# Mutations in a minibinder against TsaE

We start with an 82-residue minibinder that lays two helices against its target, the tRNA threonylcarbamoyladenosine biosynthesis protein TsaE from Desulfurellales. Every structure and outcome here comes from computation, with nothing measured.

The target sequence is: MIYNIKTLSQTKKIAQEFAQIIKNKNQAIIFLKGDLGSGKTTFVRFVLHYLGIKDFKGSPSFTIAHEYYTKEKKVIHMDLYRIQTKEELLNAGIFEYFDQVAIFFIEWPNLLEIKPDIVIEFNSTIKQRSIGIDWATN

The starting binder is: SAEEEYEERVEEHAIVYGLLQIAARFFRAVLAAKGLLSPEQYRFLLDFFFDVKHRLDEIFLRLELEELELEEEIEEERRRRQ

A model of the two together, with the target as the first chain:
């Protein structure tokens, strides 16, 4: 499903709808694909807000991951932009996170060899933005 | 006015977006030059650009939130005038 975006309020509405879908899940691996500034982190902020998480910590670029909790589930937000090799990925302890039952939002997932449940594609130019949401076949 | 502030935030947002694209281009150049750099030079350049990216990401997110607040303010004012 592809959404064309003119305003941040529209991004917020799409994130609200997405949050309604994932609130019924205990675990999901969500890949966020798109260039810098394409709206990935902003989308995560809005989704977390609608899941009841008010203390968004920003992109976890330095720490690799930020962890959040609701009453019912754990949410893990990862940003793998700075990881350039599989050795760095292993040394960062990334795979230990996937042993947990959680909703994972993963920015820059290029080196991960795991199967996502959902892929969200963010496209942005000076004049146009779009969000595509694809459910991966299990 | 709220409209003037909104236009300022949009312009600032576009400037930071452009800076992120410039940073991404330098990052890709550093990756492509890995074979020409010592491991120490390579790590130094990567650390430098990740510091820059982190700072720009924080500014970018802040500007988006301020822009959203102004969008909502302008829309509410429009509805009150109708």
């Amino acid at each position: 499903m592809i959404y064309n975006i003119k305003t941040l309020s529209q991004t917020k509405k799409i994130a609200q709808e997405f949050a309604q879908i994932i609130k019924n899940k205990n675990q999901a691996i969500i890949f966020l694909k798109g260039d810098l500034g394409s709206g990935k982190t902003t989308f995560v902020r809005f989704v977390l807000h609608y899941l009841g998480i008010k203390d968004f910590k920003g992109s976890p670029s330095f720490t690799i991951a930020h962890e959040y909790y609701t009453k019912e589930k754990k949410v893990i937000h990862m940003d793998l932009y700075r990881i350039q090799t599989k050795e760095e990925l292993l040394n960062a302890g990334i795979f230990e996170y996937f042993d947990q039952v959680a909703i994972f939002f993963i920015e820059w997932p290029n080196l991960l060899e795991i199967k996502p449940d959902i892929v969200i594609e963010f496209n942005s130019t000076i004049k146009q933005r779009s969000i595509g949401i694809d459910w991966a076949t299990n | 006015s709220a409209e003037e502030e909104y236009e300022e935030r949009v312009e600032e947002h576009a400037i930071v977006y452009g800076l992120l694209q410039i940073a991404a281009r330098f990052f890709r150049a550093v990756l492509a030059a890995k074979g020409l750099l010592s491991p120490e030079q390579y790590r130094f350049l990567l650390d430098f650009f990740f510091d820059v990216k982190h700072r720009l990401d924080e500014i970018f997110l802040r500007l988006e939130l301020e822009e959203l607040e102004l969008e909502e303010e302008i829309e509410e004012e429009r509805r009150r005038r109708q």

The binder's first helix sits mostly against target loops. Its Y17 rests on target G37 and hydrogen-bonds to the backbone of target S124, while its Q21 bonds to the backbone of target L36. Farther along, binder F27 lies against target Y81 and Q84.

The second helix covers more ground. Toward one end, binder F50 meets target Y81 and R82. In the middle, binder E64 hydrogen-bonds to target T42. Toward the other end, binder E67, L68, E71 and E72 face the target helix that carries L8, S9 and K12. We compare each variant with the baseline, meaning the best design so far, beginning with this one.

Trial 1. We check A24I in silico, and it looks like a downgrade. Binder A24, on the first helix, only grazes target L36 and Y81. With isoleucine there, the binder cannot be placed reliably, so we have no new contacts to read. Isoleucine branches right beside the backbone, and it may need more room than this spot offers. We keep alanine.

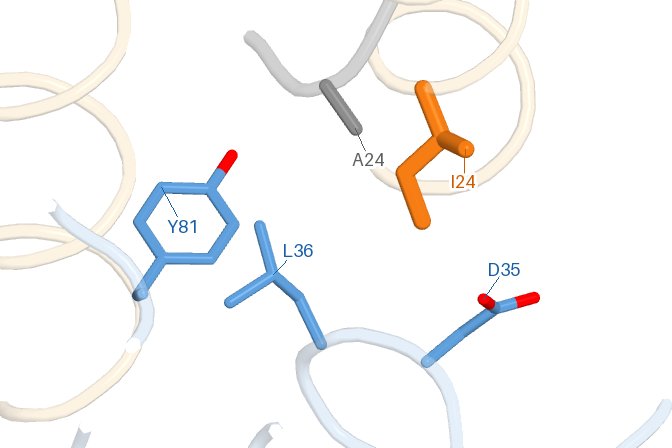
A24I near target D35, L36 and Y81, with the old side chain in gray, the new one in orange and the target's residues in blue. Only one of the repeated predictions is pictured each time, with dashes for its possible hydrogen bonds; the description keeps to bonds found in a majority of the models.

Trial 2. Engineered into the baseline together, F27G and Y42T loosen predicted binding. Binder F27 lies against target Y81 and Q84, whereas binder Y42, on the second helix, has no consistent partner on the target. How the variant docks is uncertain. Glycine removes a contacting ring and tends to destabilize helices, which makes it a reasonable suspect, but we cannot separate the two mutations. Neither is kept.

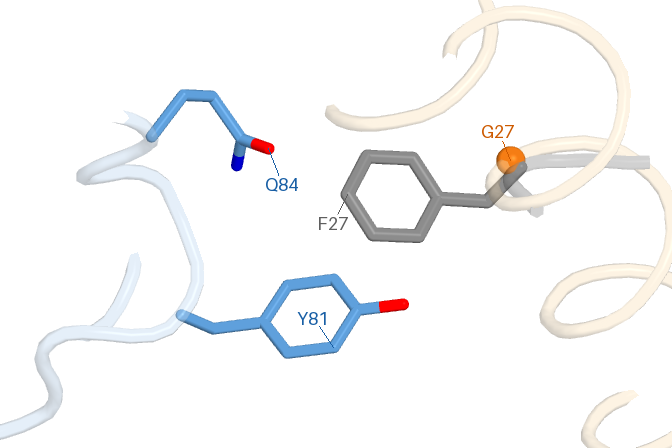
F27G beside target Y81 and Q84.

Trial 3. In the variant with F27H and E67I, predicted recognition of the target is better. Histidine at binder position 27 gives up the contact with target Q84, but stays against Y81 and adds a hydrogen bond to it. At binder position 67, isoleucine touches target L8 as glutamate does, offering a nonpolar partner to a nonpolar side chain. Elsewhere, binder H54 gains a hydrogen bond to target S61, and binder L61 settles against target T42. Either mutation could be responsible, and both go into the new baseline.

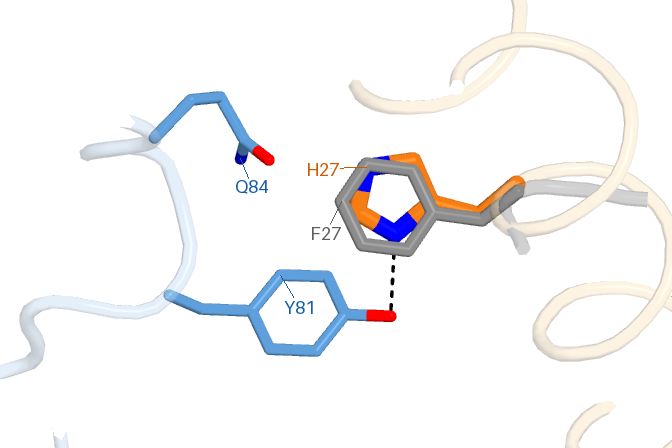
F27H beside target Y81 and Q84.

Trial 4. Our model estimates that I59E boosts binding. Neither isoleucine nor glutamate at this second-helix position makes lasting contact with the target, so the contacts do not explain the gain. Glutamate may simply suit a helix surface facing water, though that is a guess. The baseline now carries F27H, I59E and E67I.

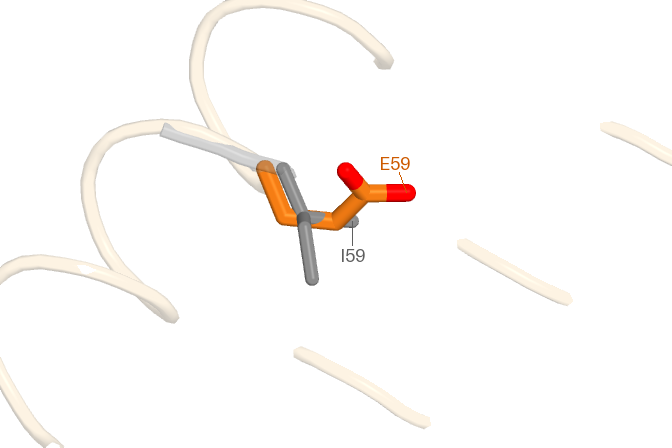
I59E, with no target residue near enough to be drawn.

Trial 5. For the L61Y variant, predicted affinity declines. Binder L61, on the second helix, nestles against target T42 and F56. Tyrosine holds neither contact, and the nearby salt bridge from binder E64 to target R129 disappears too. The long, rigid ring probably fits poorly here and disturbs its neighbor. Leucine stays.

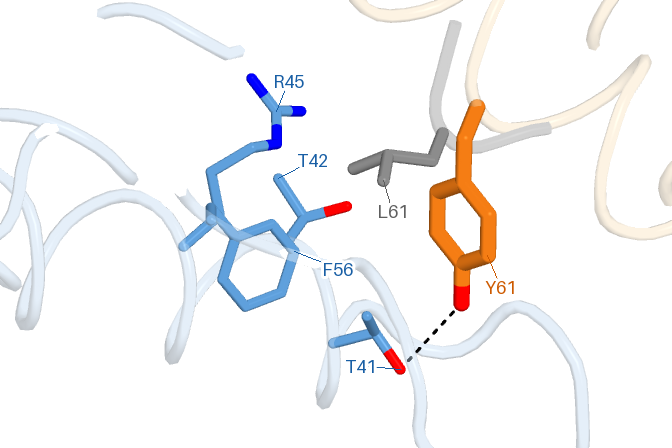
L61Y among target T41, T42, R45 and F56.

Trial 6. Next is the binder carrying F49L and F50Y, which roughly matches the baseline in modelled binding. Both of these second-helix phenylalanines touch target Y81, and F50 also touches target R82. Leucine at 49 loses its contact, tyrosine at 50 keeps both, and binder L31 picks up target Q84. This suggests that the ring at 49 is dispensable and a hydroxyl at 50 is tolerated, although opposing effects could be cancelling. The baseline is unchanged.

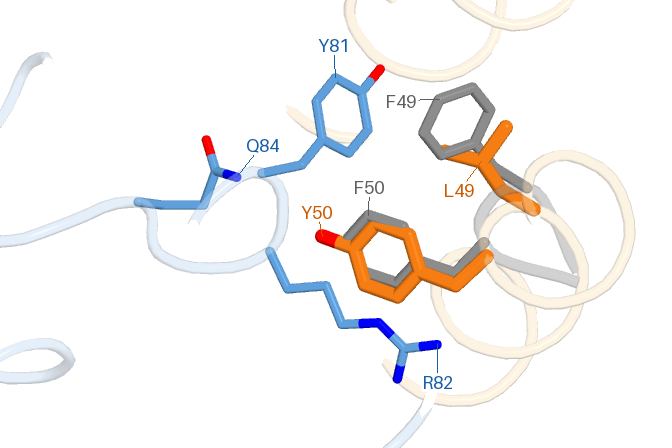
F49L and F50Y near target Y81, R82 and Q84.

Trial 7. Checked in silico, E72Y looks like a step down. Binder E72, late in the second helix, forms a salt bridge with target K12. Tyrosine has no negative charge to offer that lysine and finds no stable contact in exchange. The lost charge pair is the likely cost, and we keep glutamate.

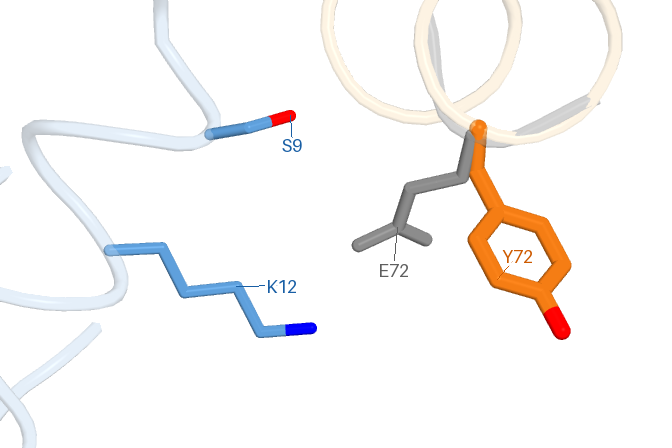
E72Y near target S9 and K12.

Trial 8. Built into the baseline, Y17L weakens computed binding. Binder Y17 lies on target G37, where the lack of a side chain lets a flat ring approach the backbone. Leucine only brushes target L36 and G37. Binder L31 gains a contact with target Q84, but binder L20 and Q21 lose their packing and hydrogen bond to target L36, and binder E64 loses its bridge to target R129. The tyrosine seems to help seat this whole region, and it stays.

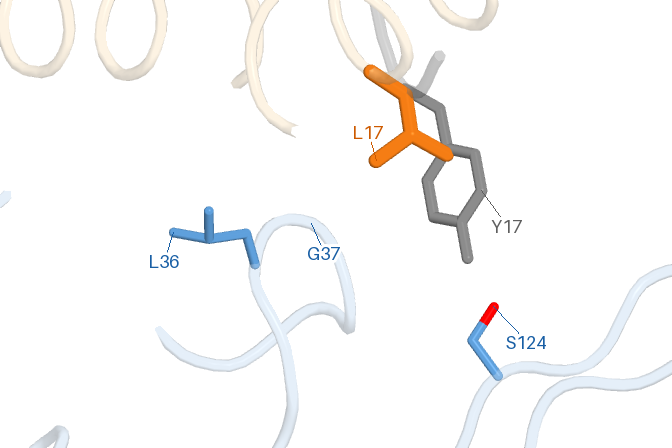
Y17L near target L36, G37 and S124.

Trial 9. In the L61Q variant, recognition of the target is predicted to be intact. Binder L61 leans on target T42 and F56, while glutamine rests against target T41 and hydrogen-bonds to T42 and R45. This patch offers both polar and nonpolar partners, and a flexible glutamine can apparently trade one kind for the other in a way that tyrosine cannot. With no clear gain, we retain leucine.

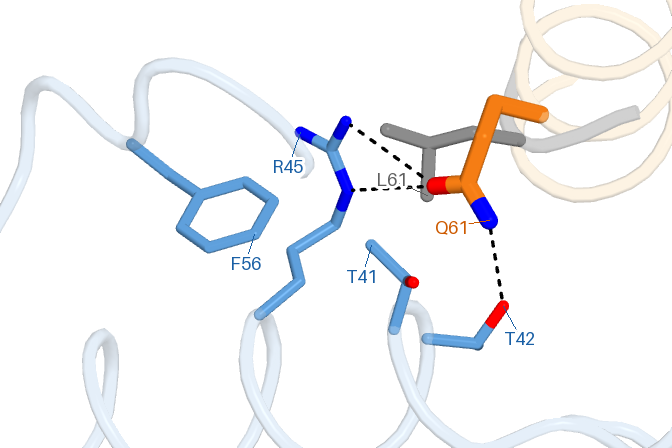
L61Q among target T41, T42, R45 and F56.

Trial 10. Our model estimates that F50Q diminishes binding. Binder F50 spans target Y81 and R82, and glutamine keeps only R82. Binder L31 gains a contact with target Q84, and binder K53 a salt bridge with target D79, without making up the difference. Since tyrosine at 50 also reaches Y81, we can infer that ring-to-ring contact is useful here. Phenylalanine stays.

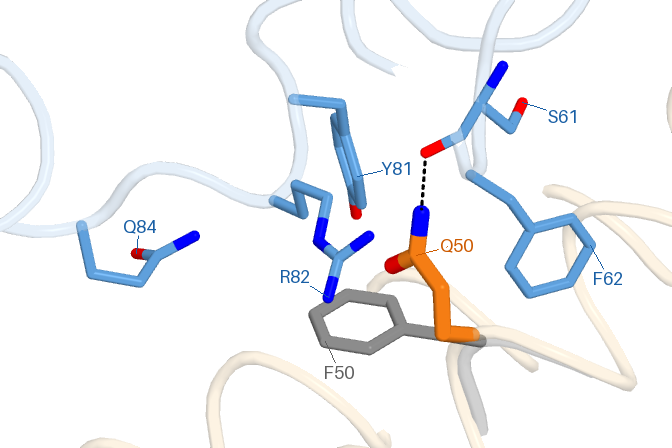
F50Q with target S61, F62, Y81, R82 and Q84.

Trial 11. For the variant with A24F and E64M, predicted affinity declines sharply. In the baseline, binder A24 just skims target L36. Binder E64 is much busier, touching target L8 and T42, hydrogen-bonding to T42 and pairing with R129. The variant yields no trustworthy arrangement on the target. Phenylalanine may crowd position 24, and methionine cannot form the salt bridge, but this trial alone cannot divide the blame. We drop both.

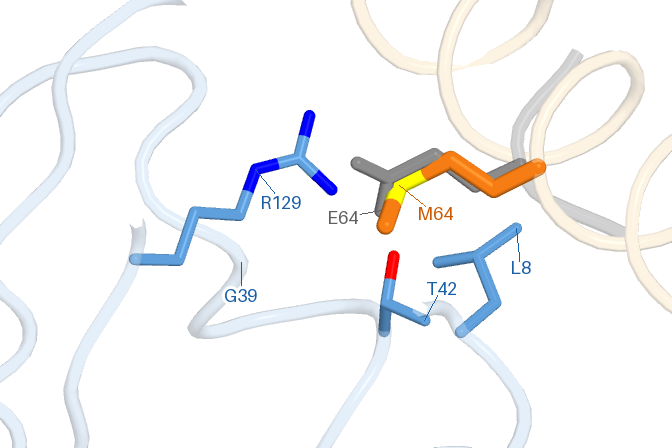
E64M among target L8, G39, T42 and R129.

Trial 12. Now take the binder carrying L68M and E71G, which underperforms the baseline in predicted binding. Binder L68 touches target L8, S9, K12 and F46, and methionine retains L8 and F46. Binder E71 lies against target T7 and L8, with hydrogen bonds to the backbone of L8 and S9 and to the S9 side chain. Glycine loses all of these. A carboxylate suits the exposed backbone amides at the start of a helix, so its removal is a plausible cause, though the methionine may contribute. Neither is carried forward.

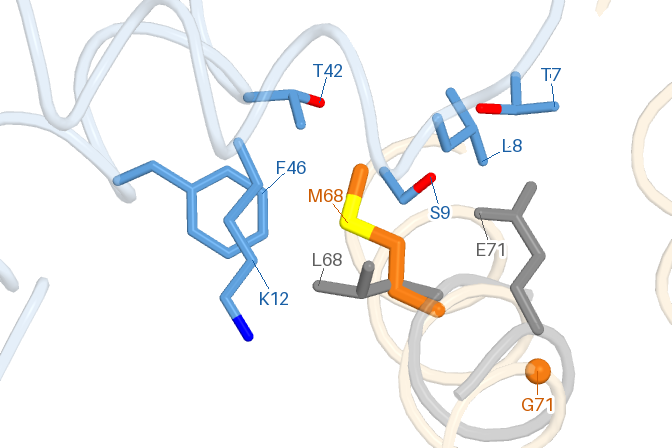
L68M and E71G with target T7, L8, S9, K12, T42 and F46.

Trial 13. We check L20I with F50H in silico, and the pair looks like a large downgrade. At binder position 20, on the first helix, isoleucine contacts target L36 just as leucine does. Histidine at binder position 50 keeps target R82 but loses Y81, while binder L31 gains target Q84. The loss of Y81 echoes F50Q, suggesting that a smaller, polar ring is a poor substitute for phenylalanine. Still, the changed branching at 20 could add to the damage. The baseline stands.

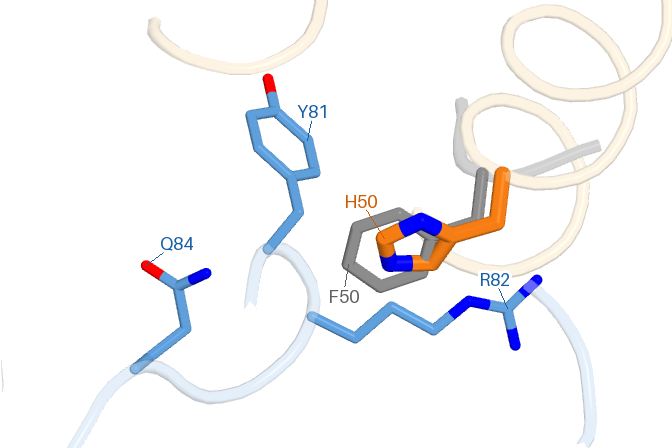
F50H near target Y81, R82 and Q84.

Trial 14. Engineered into the baseline alone, A24F greatly loosens predicted binding. Binder A24 hardly reaches target L36, whereas phenylalanine presses against it, so the contacts alone do not explain the drop. With isoleucine also unfavorable here, the likely reading is that bulk keeps the first helix from seating well. This mutation is enough for a large loss without E64M, whose own effect remains unknown. Alanine stays.

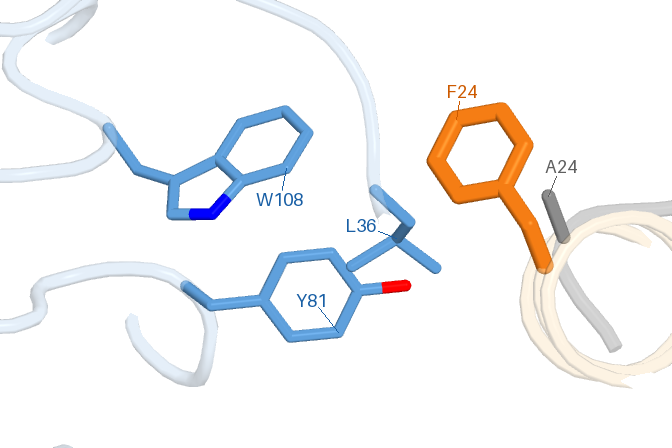
A24F near target L36, Y81 and W108.

Trial 15. In the E64F variant, computed recognition of the target is far poorer. Binder E64 hydrogen-bonds to target T42 and pairs with target R129, and a phenylalanine side chain can do neither. The variant's placement is too uncertain for us to describe its contacts. Lost polar interactions, added bulk or both could account for the result. We keep glutamate.

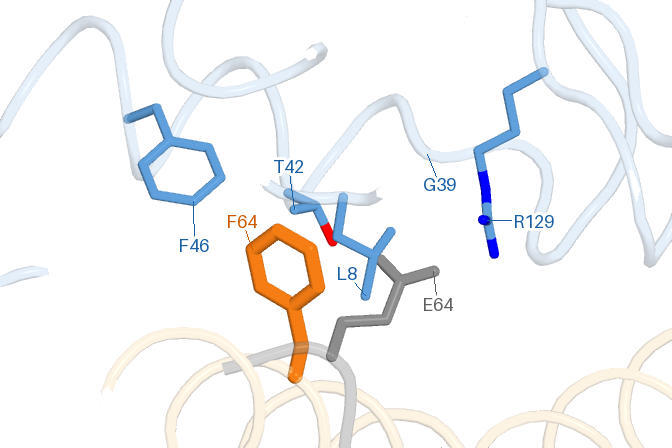
E64F among target L8, G39, T42, F46 and R129.

Trial 16. Our model estimates that L68V boosts binding by a large margin. Binder L68 contacts target L8, S9, K12 and F46, and the shorter valine keeps all but K12. Meanwhile, binder L61 gains packing against target T41, and binder E71 against target S9. A compact side chain may let the second helix settle more snugly, an inference that fits the absence of a gain in the variant containing the longer methionine. L68V joins the baseline.

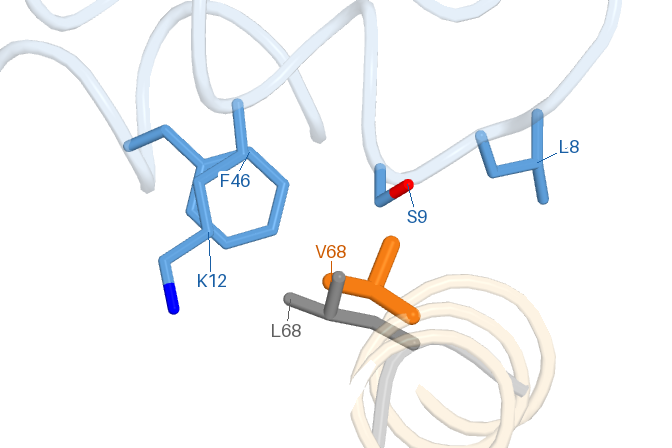
L68V among target L8, S9, K12 and F46.

Trial 17. For the A29L variant, predicted affinity holds steady. Neither alanine nor leucine at this first-helix position engages the target consistently. Binder H54 gains a hydrogen bond to target S61, with no evident benefit overall. Extra bulk seems to be tolerated at this spot outside the interface, and we leave the baseline as it is.

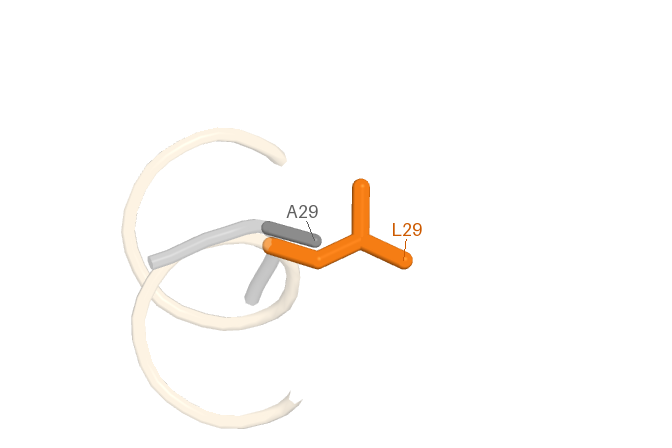
A29L, with no target residue near enough to be drawn.

The best design in this series carries F27H, I59E, E67I and L68V. It ranks far above the start in predicted binding, and its interface is modelled with confidence.

Its sequence is: SAEEEYEERVEEHAIVYGLLQIAARFHRAVLAAKGLLSPEQYRFLLDFFFDVKHRLDEEFLRLELEIVELEEEIEEERRRRQ

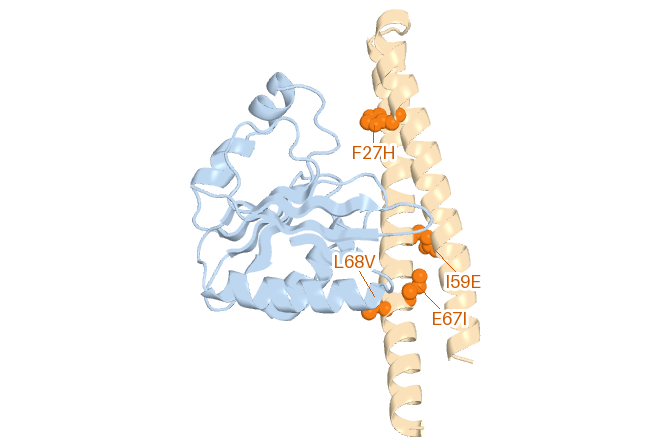
The whole final complex, with the target in pale blue, the binder in pale orange and the side chains that differ from the start as orange spheres.

So what does this target want from a binder? Along the second helix, the predictions favor glutamates with specific partners: binder E64 for target T42 and R129, binder E72 for target K12, and probably binder E71 for the backbone of target L8 and S9. Between them, they favor a compact valine at 68, against target L8 and F46. Binder position 61 accepts leucine or glutamine, and position 50 appears to want phenylalanine or tyrosine, spanning target Y81 and R82.

On the first helix, the predictions favor tyrosine at 17, over target G37, and a small residue at 24, beside target L36. Histidine at 27, bonding to target Y81, and isoleucine at 67, against target L8, are supported as a pair. Glutamate at 59 is favored without any steady contact.

The changes to avoid, by these predictions, are bulk at binder position 24, large rings at 61, 64 or 72, leucine at 17, and side chains at 50 that let go of target Y81. Above all, they favor a good fit over a larger side chain: phenylalanine at 24 adds packing and fares much worse, while valine at 68 gives up a contact and fares much better.